Engineer: The target is a bacterial type II toxin-antitoxin system HicB family antitoxin: MKYKGYEAIIEYDEEDRLFFGRVINIKDIIVFDGLSVDELEQSFQDVIDEYLADCQALNKTPEKPLSKSSSSINAG

The starting binder is an antibody Fv: VH: QVQLQESGPGLVAPSQSLSITCTVSGFNLDAYIMNWVRQPPGKGLEWLGMILSFRGARYNSALKSRLSISKDNSKSQVFLKMNSLHTDDTARYYCARDALNFLAYWGQGTTVTVSS VL: DIVLTQSPASLSASVGETVTITCRASGNTTSYDAWYQQKQGKSPQLLVYYASNLLDGVPSRFSGSGSGTQYSLKINSLQPDDFGSYYCQHGSITTATFGGGTKLEIK

The two are predicted to dock like this:
Amino acid sequence: MKYKGYEAIIEYDEEDRLFFGRVINIKDIIVFDGLSVDELEQSFQDVIDEYLADCQALNKTPEKPLSKSSSSINAG
Amino acid sequence: QVQLQESGPGLVAPSQSLSITCTVSGFNLDAYIMNWVRQPPGKGLEWLGMILSFRGARYNSALKSRLSISKDNSKSQVFLKMNSLHTDDTARYYCARDALNFLAYWGQGTTVTVSS
Amino acid sequence: DIVLTQSPASLSASVGETVTITCRASGNTTSYDAWYQQKQGKSPQLLVYYASNLLDGVPSRFSGSGSGTQYSLKINSLQPDDFGSYYCQHGSITTATFGGGTKLEIK
């Protein structure tokens, strides 16, 4: 699942019958959940938009996972 | 403008249940993690739990068996329920919204007294 | 569960002095650190996030530092408005834990 250069992985929680998403390739913790693919996609877009707004409000540079290119991955 | 306001019962008898509502405005509740924190009189802050953007919840492990956190995104409300109250549950109860995993926005809190 | 040991529990200092409050985590430090101020009768307010970043509007006489399991909040040139309680926090997506607090009293 991708939005504005961010990528998330999705897991199904059978006990709660919910989908959980977590943004990958960044150190900041960005998570979301939903019952359906459509809800997950909307939640993902919403949490990314609010993450960017929060970064601006806190004078923090948003993390950019694109720095994880093939050469960066090999360097560790 | 981000605003959070807690509303609770004030006085509750021991062994009963506590229900508190956090009403929010100025942001989309669907996009944020909401937290509950309490503070007994003269004591420190205790994190109770949180609820994710939809309905997933996480709890303080010491209190988990007595806590339930839920939300209604369409009403911009988050709910805290605590069962089997003791006088030690007397505290000011806060809701708080995260920013980058820190509690940047707090309600004013509501005081709950557990007494017969 | 992570236990936070905050010290000192109380502290008296004069206006103009410099004070340091410390917080030690009992284990894994992959979580983020924050510091909160609470004035009498008020809600807590975030001062420092990610160990060392000041929230906008927080006076520059406040500074956070530390890494691993130990973190500090330093207040230079104490002002009368700085008295109150201070709390450290470690946070993650699964838990948030506060230190026991430090009550800062002005002599």

How does it sit on the target?

Analyst: The structures here are models, and every effect on binding is computed rather than measured. Numbering is sequential along each chain. CDR-H2 hydrogen-bonds to target strand residue D33, while CDR-H1 and CDR-H3 meet the helix carrying target E50, Y51 and D54. The light chain lies against target K27 to I29 and the helix end around L58.

Engineer: Does the light-chain Y50F mutant bind better or worse than the start?

Analyst: Neither, it's predicted to be about the same. Removing the hydroxyl in CDR-L2 costs a hydrogen bond to target D28, but the ring still rests on target K60. That bond seems dispensable, and the starting design stays.

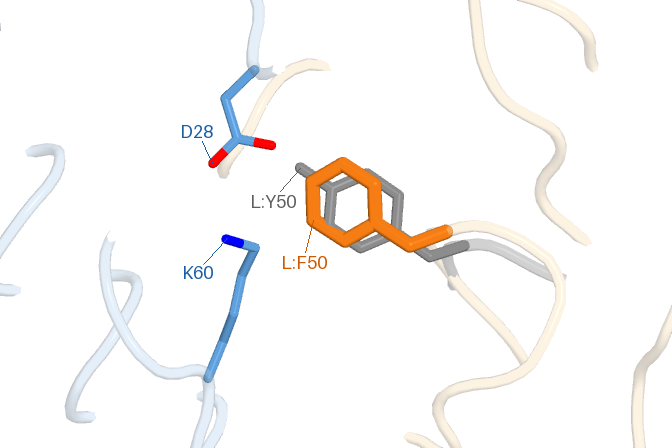
Light-chain Y50F near target D28 and K60, with the old side chain gray, the new one orange and target residues blue. Each close-up shows one of several predicted models, with close polar atoms joined by dashes; the text counts only contacts that most of the models share.

Engineer: Does heavy-chain N101K + light-chain Y32M still hold on as well?

Analyst: Yes, just as well in the models. The CDR-H3 asparagine's hydrogen bond to the backbone of target I29 goes, as does the CDR-L1 tyrosine's to that of K27. Both replacements still touch I29, which may be enough. Neither is kept.

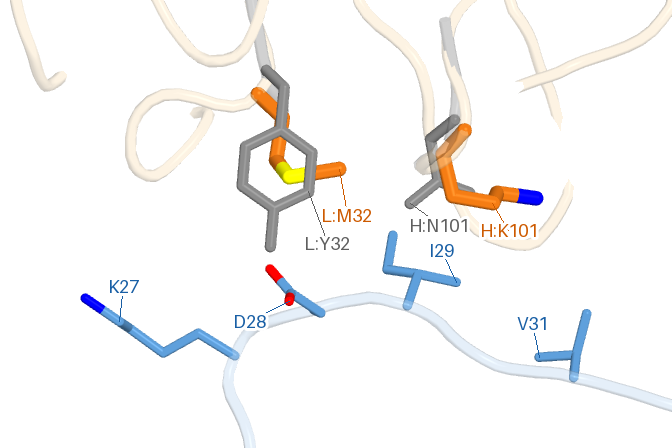
Heavy-chain N101K + light-chain Y32M near target K27 and I29.

Engineer: Does heavy-chain F54G + G56A impair binding?

Analyst: No, predicted binding is intact, though the pair isn't adopted. CDR-H2 loses the ring that covers target L18, G34 and L35, while the new alanine meets L18 and D33, perhaps compensating. Both positions keep their backbone hydrogen bonds to D33.

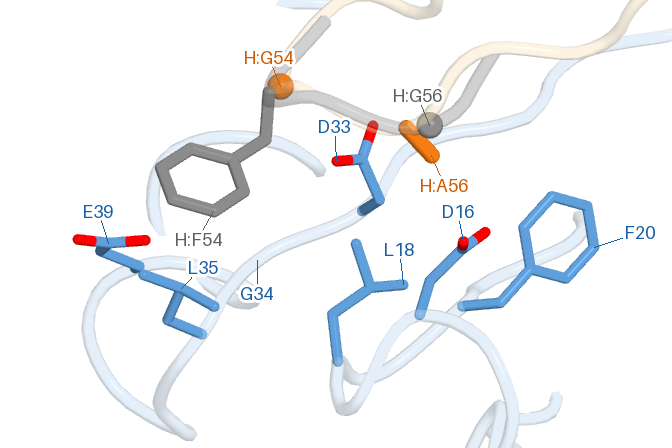
Heavy-chain F54G + G56A near target L18, D33, G34 and L35.

Engineer: I need something at least as good as the best design so far. Does heavy-chain R58N + light-chain Y49F clear that bar?

Analyst: Yes, it's predicted to match the start, which stays. The CDR-H2 arginine only grazes target F20, and asparagine makes no lasting contact. The light-chain framework ring trades a hydrogen bond to target L58's backbone for packing against that residue.

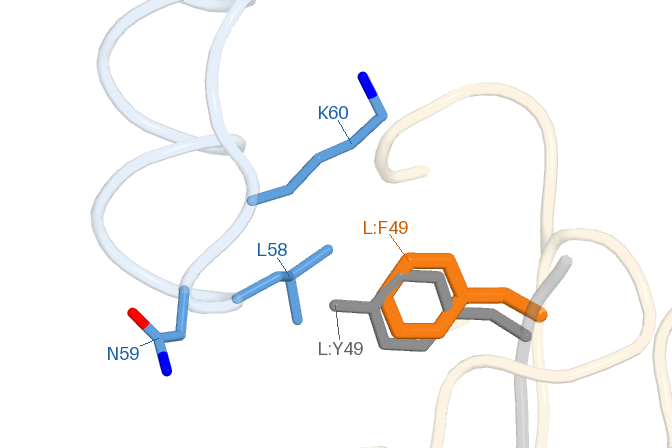
Light-chain Y49F near target L58, N59 and K60.

Engineer: I'm deciding whether to order light-chain Y49E + L55M. Is it better or worse?

Analyst: Worse; predicted binding drops. Glutamate loses the backbone bond to target L58 and only brushes K60, while the CDR-L2 methionine gives up leucine's contact with L58. Since phenylalanine is tolerated at light-chain 49, lost cover over the helix end is a plausible cause, though either edit could be responsible.

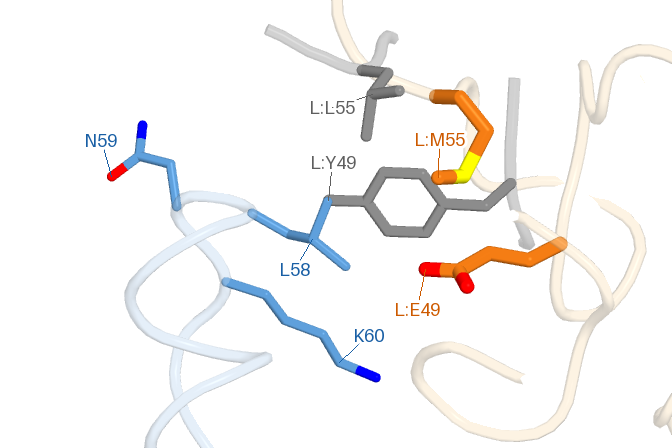
Light-chain Y49E + L55M near target L58, N59 and K60.

Engineer: Does heavy-chain L100F hold on as well as before?

Analyst: Yes, and even better, by prediction. This CDR-H3 leucine sits against target Y51, L58 and K60. Phenylalanine keeps those and reaches D54 and C55, so the larger ring probably fills this patch more fully. Light-chain D56 also gains contact with target N59. This becomes the best design so far.

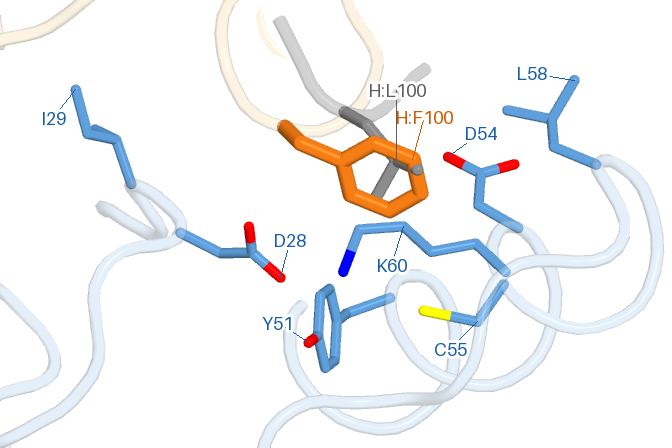
Heavy-chain L100F among target Y51, D54, C55, L58 and K60.

Engineer: On that background, does heavy-chain I33Y + S53V impair binding?

Analyst: Yes, predicted binding is severely impaired. The CDR-H1 tyrosine keeps contact with target V31 and adds a bond to its backbone. Valine touches target F32 but loses serine's hydrogen bonds to D33. Tyrosine's bulk or valine's branching may disturb the fit along the strand, but the pair doesn't separate them.

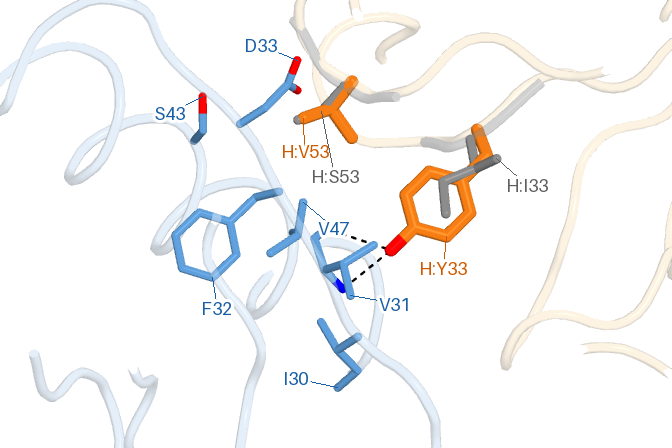
Heavy-chain I33Y + S53V near target V31, F32 and D33.

Engineer: Is heavy-chain Y32M + N101D at least as good as the best design so far?

Analyst: No, it's predicted to fall short. The CDR-H1 tyrosine hydrogen-bonds to target E50 and D54, whereas methionine merely rests against E50. Aspartate keeps asparagine's contact with target I29 but brings negative charge toward an acidic surface. Either change could hurt.

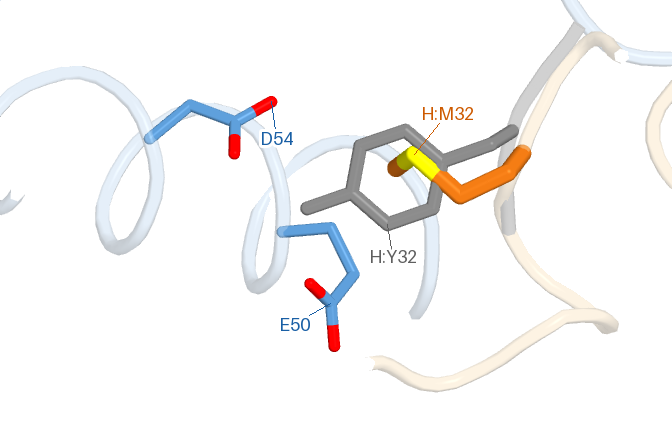
Heavy-chain Y32M near target E50 and D54.

Engineer: Does light-chain T94S bind better or worse?

Analyst: Neither, the prediction is about the same. At this CDR-L3 position, neither threonine nor serine touches the target consistently, which probably explains it. The edit isn't kept.

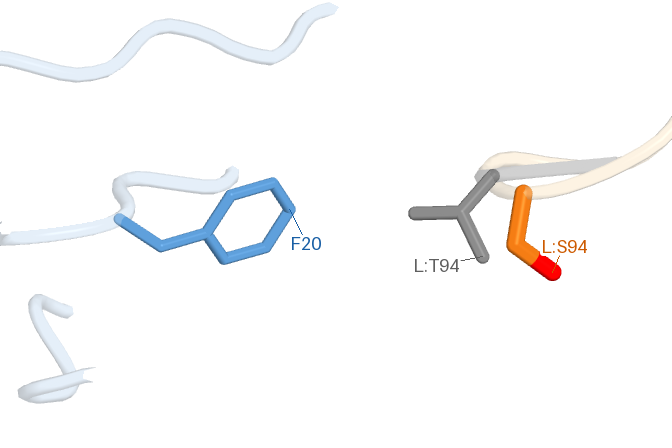
Light-chain T94S with target F20.

Engineer: Does heavy-chain L52F + S53P still hold on as well?

Analyst: Yes, and the models favor it, so both CDR-H2 edits carry forward. Phenylalanine keeps target F20 and exchanges D33 for V31, a more hydrophobic partner. Proline gives up serine's bonds to D33 and lies against target F32. Valine makes that same trade, so those bonds alone are unlikely to explain the earlier drop. Proline may stiffen the loop usefully, but neither edit is isolated.

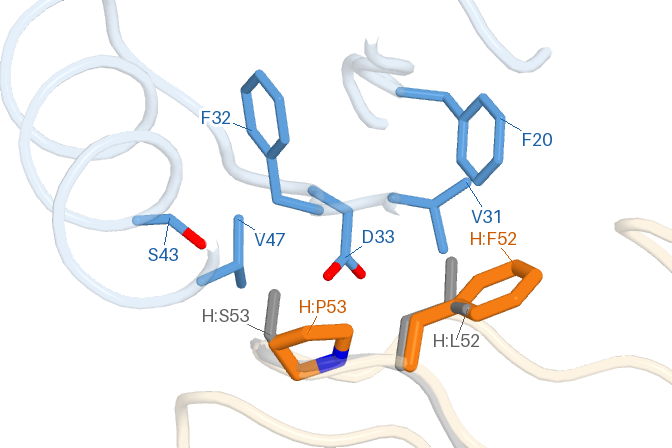
Heavy-chain L52F + S53P near target F20, V31, F32 and D33.

Engineer: Does light-chain L55V impair binding?

Analyst: No, computed binding is left intact. In this design the leucine only skims target L58, so the shorter valine seems to forfeit little by losing touch. Leucine stays.

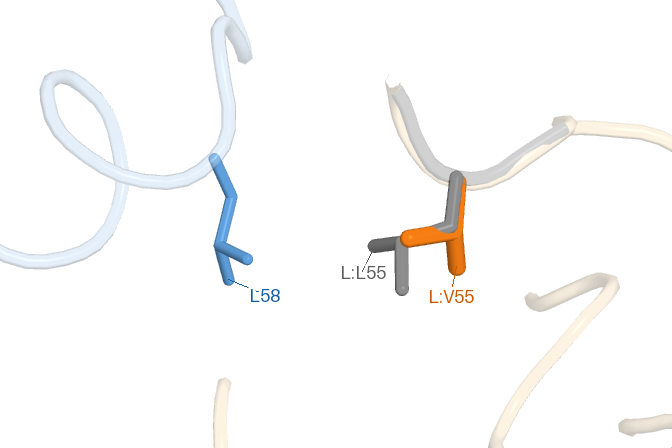
Light-chain L55V near target L58.

Engineer: Does heavy-chain R58T + D98S clear the bar of the best design so far?

Analyst: No, it falls short in the prediction. The arginine now forms salt bridges with target D13 and D16, while threonine only touches D16. In CDR-H3, aspartate and serine both have marginal contact with target D54. Lost charge pairing is the likelier cause, though an effect of D98S on loop shape is possible.

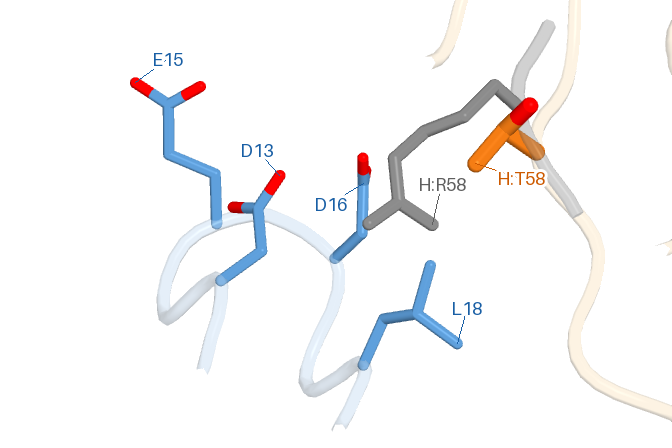
Heavy-chain R58T near target D13, E15 and D16.

Engineer: If I order heavy-chain Y32R + F52Y, should I expect better or worse binding?

Analyst: Worse; modelled binding drops. Arginine forms salt bridges with target E50 and D54, and the new tyrosine keeps F20 and V31 while adding D33. These contacts look favorable and don't explain the result.

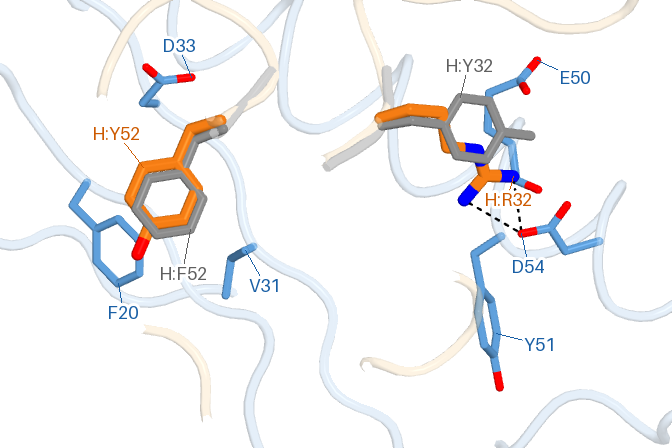
Heavy-chain Y32R + F52Y near target F20, V31, D33, E50 and D54.

Engineer: Does light-chain Y32I hold on as well as before?

Analyst: Yes, it's expected to hold just as well, without being adopted. Tyrosine bonds to the backbone of target K27 and leans on K27 and I29, while isoleucine has no stable contact. As with methionine here, the ring appears dispensable.

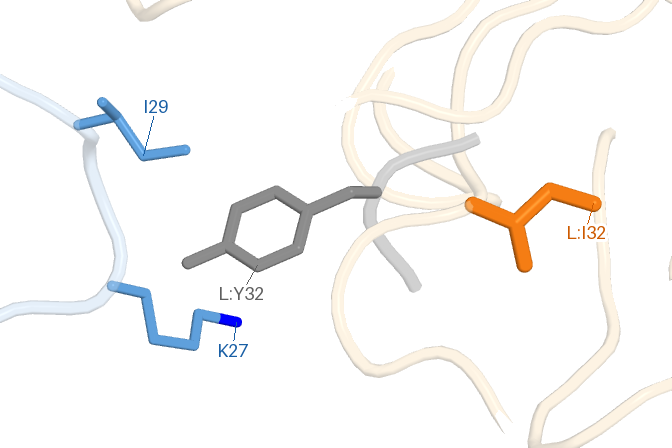
Light-chain Y32I near target K27 and I29.

Engineer: Does heavy-chain Y32N + I33V impair binding?

Analyst: No, it improves predicted binding, and both edits are kept. Asparagine retains a hydrogen bond to target E50 but lets go of D54, and valine draws back from target V31. Heavy-chain R97 gains a salt bridge with E50. Smaller CDR-H1 side chains may make room for that pairing, though neither edit can take sole credit.

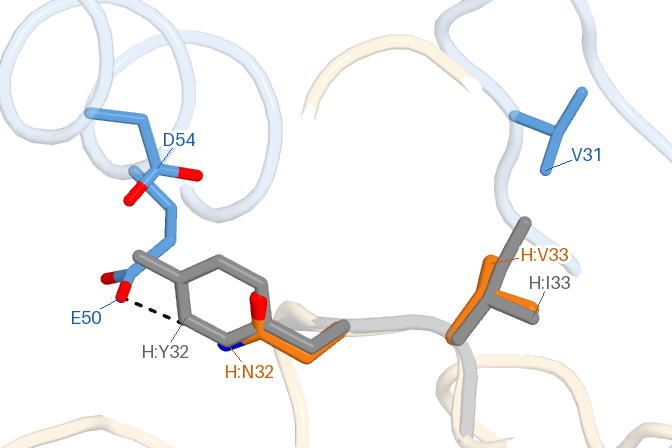
Heavy-chain Y32N + I33V near target V31, E50 and D54.

Engineer: Does heavy-chain F54Q + G56K measure up to the best design so far?

Analyst: Yes, it's a predicted match, so the design is unchanged. Glutamine swaps target G34 and L35 for E39. Lysine adds salt bridges with target D13 and D16 and lies along L18, F20 and D33. Losses elsewhere, including heavy-chain A57's backbone bond to D16, may offset these gains. Both edited positions again keep their backbone bonds to D33.

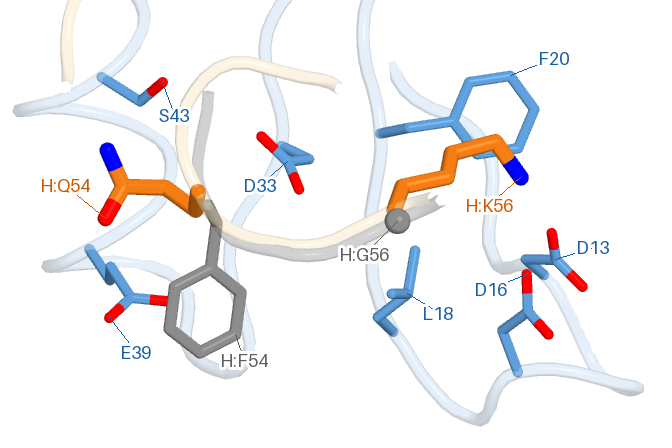
Heavy-chain F54Q + G56K near target D13, D16, L18, D33 and E39.

Engineer: Which design is best overall?

Analyst: The one with heavy-chain Y32N + I33V + L52F + S53P + L100F, predicted to bind far better than the start, with a confidently modelled interface: VH: QVQLQESGPGLVAPSQSLSITCTVSGFNLDANVMNWVRQPPGKGLEWLGMIFPFRGARYNSALKSRLSISKDNSKSQVFLKMNSLHTDDTARYYCARDAFNFLAYWGQGTTVTVSS VL: DIVLTQSPASLSASVGETVTITCRASGNTTSYDAWYQQKQGKSPQLLVYYASNLLDGVPSRFSGSGSGTQYSLKINSLQPDDFGSYYCQHGSITTATFGGGTKLEIK

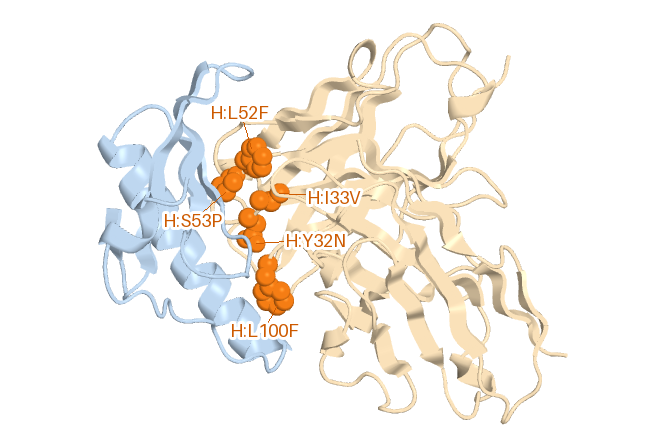
The final complex, with the target pale blue, the binder pale orange and side chains that differ from the start as orange spheres.

Engineer: What does this target want from a binder?

Analyst: The predictions most clearly favor phenylalanine at heavy-chain 100, against the target helix around Y51 and L58. They also favor two heavy-chain pairs: nonpolar F52 and P53 over target F20, V31 and F32, and a compact, polar N32 beside a small V33. Heavy-chain R58 and R97 complement the target's acidic patches, and the backbone of heavy-chain 54 to 56 holds target D33 with varied side chains. Light-chain 32, 50 and 94 tolerate the substitutions tried.

The disfavored changes all come as pairs, so blame is uncertain. On the heavy chain, the models argue most strongly against I33Y + S53V, and also against Y32M + N101D, R58T + D98S and Y32R + F52Y. On the light chain, they disfavor Y49E + L55M, which uncovers target L58. Acidic as this surface is, extra salt bridges don't guarantee better predicted binding.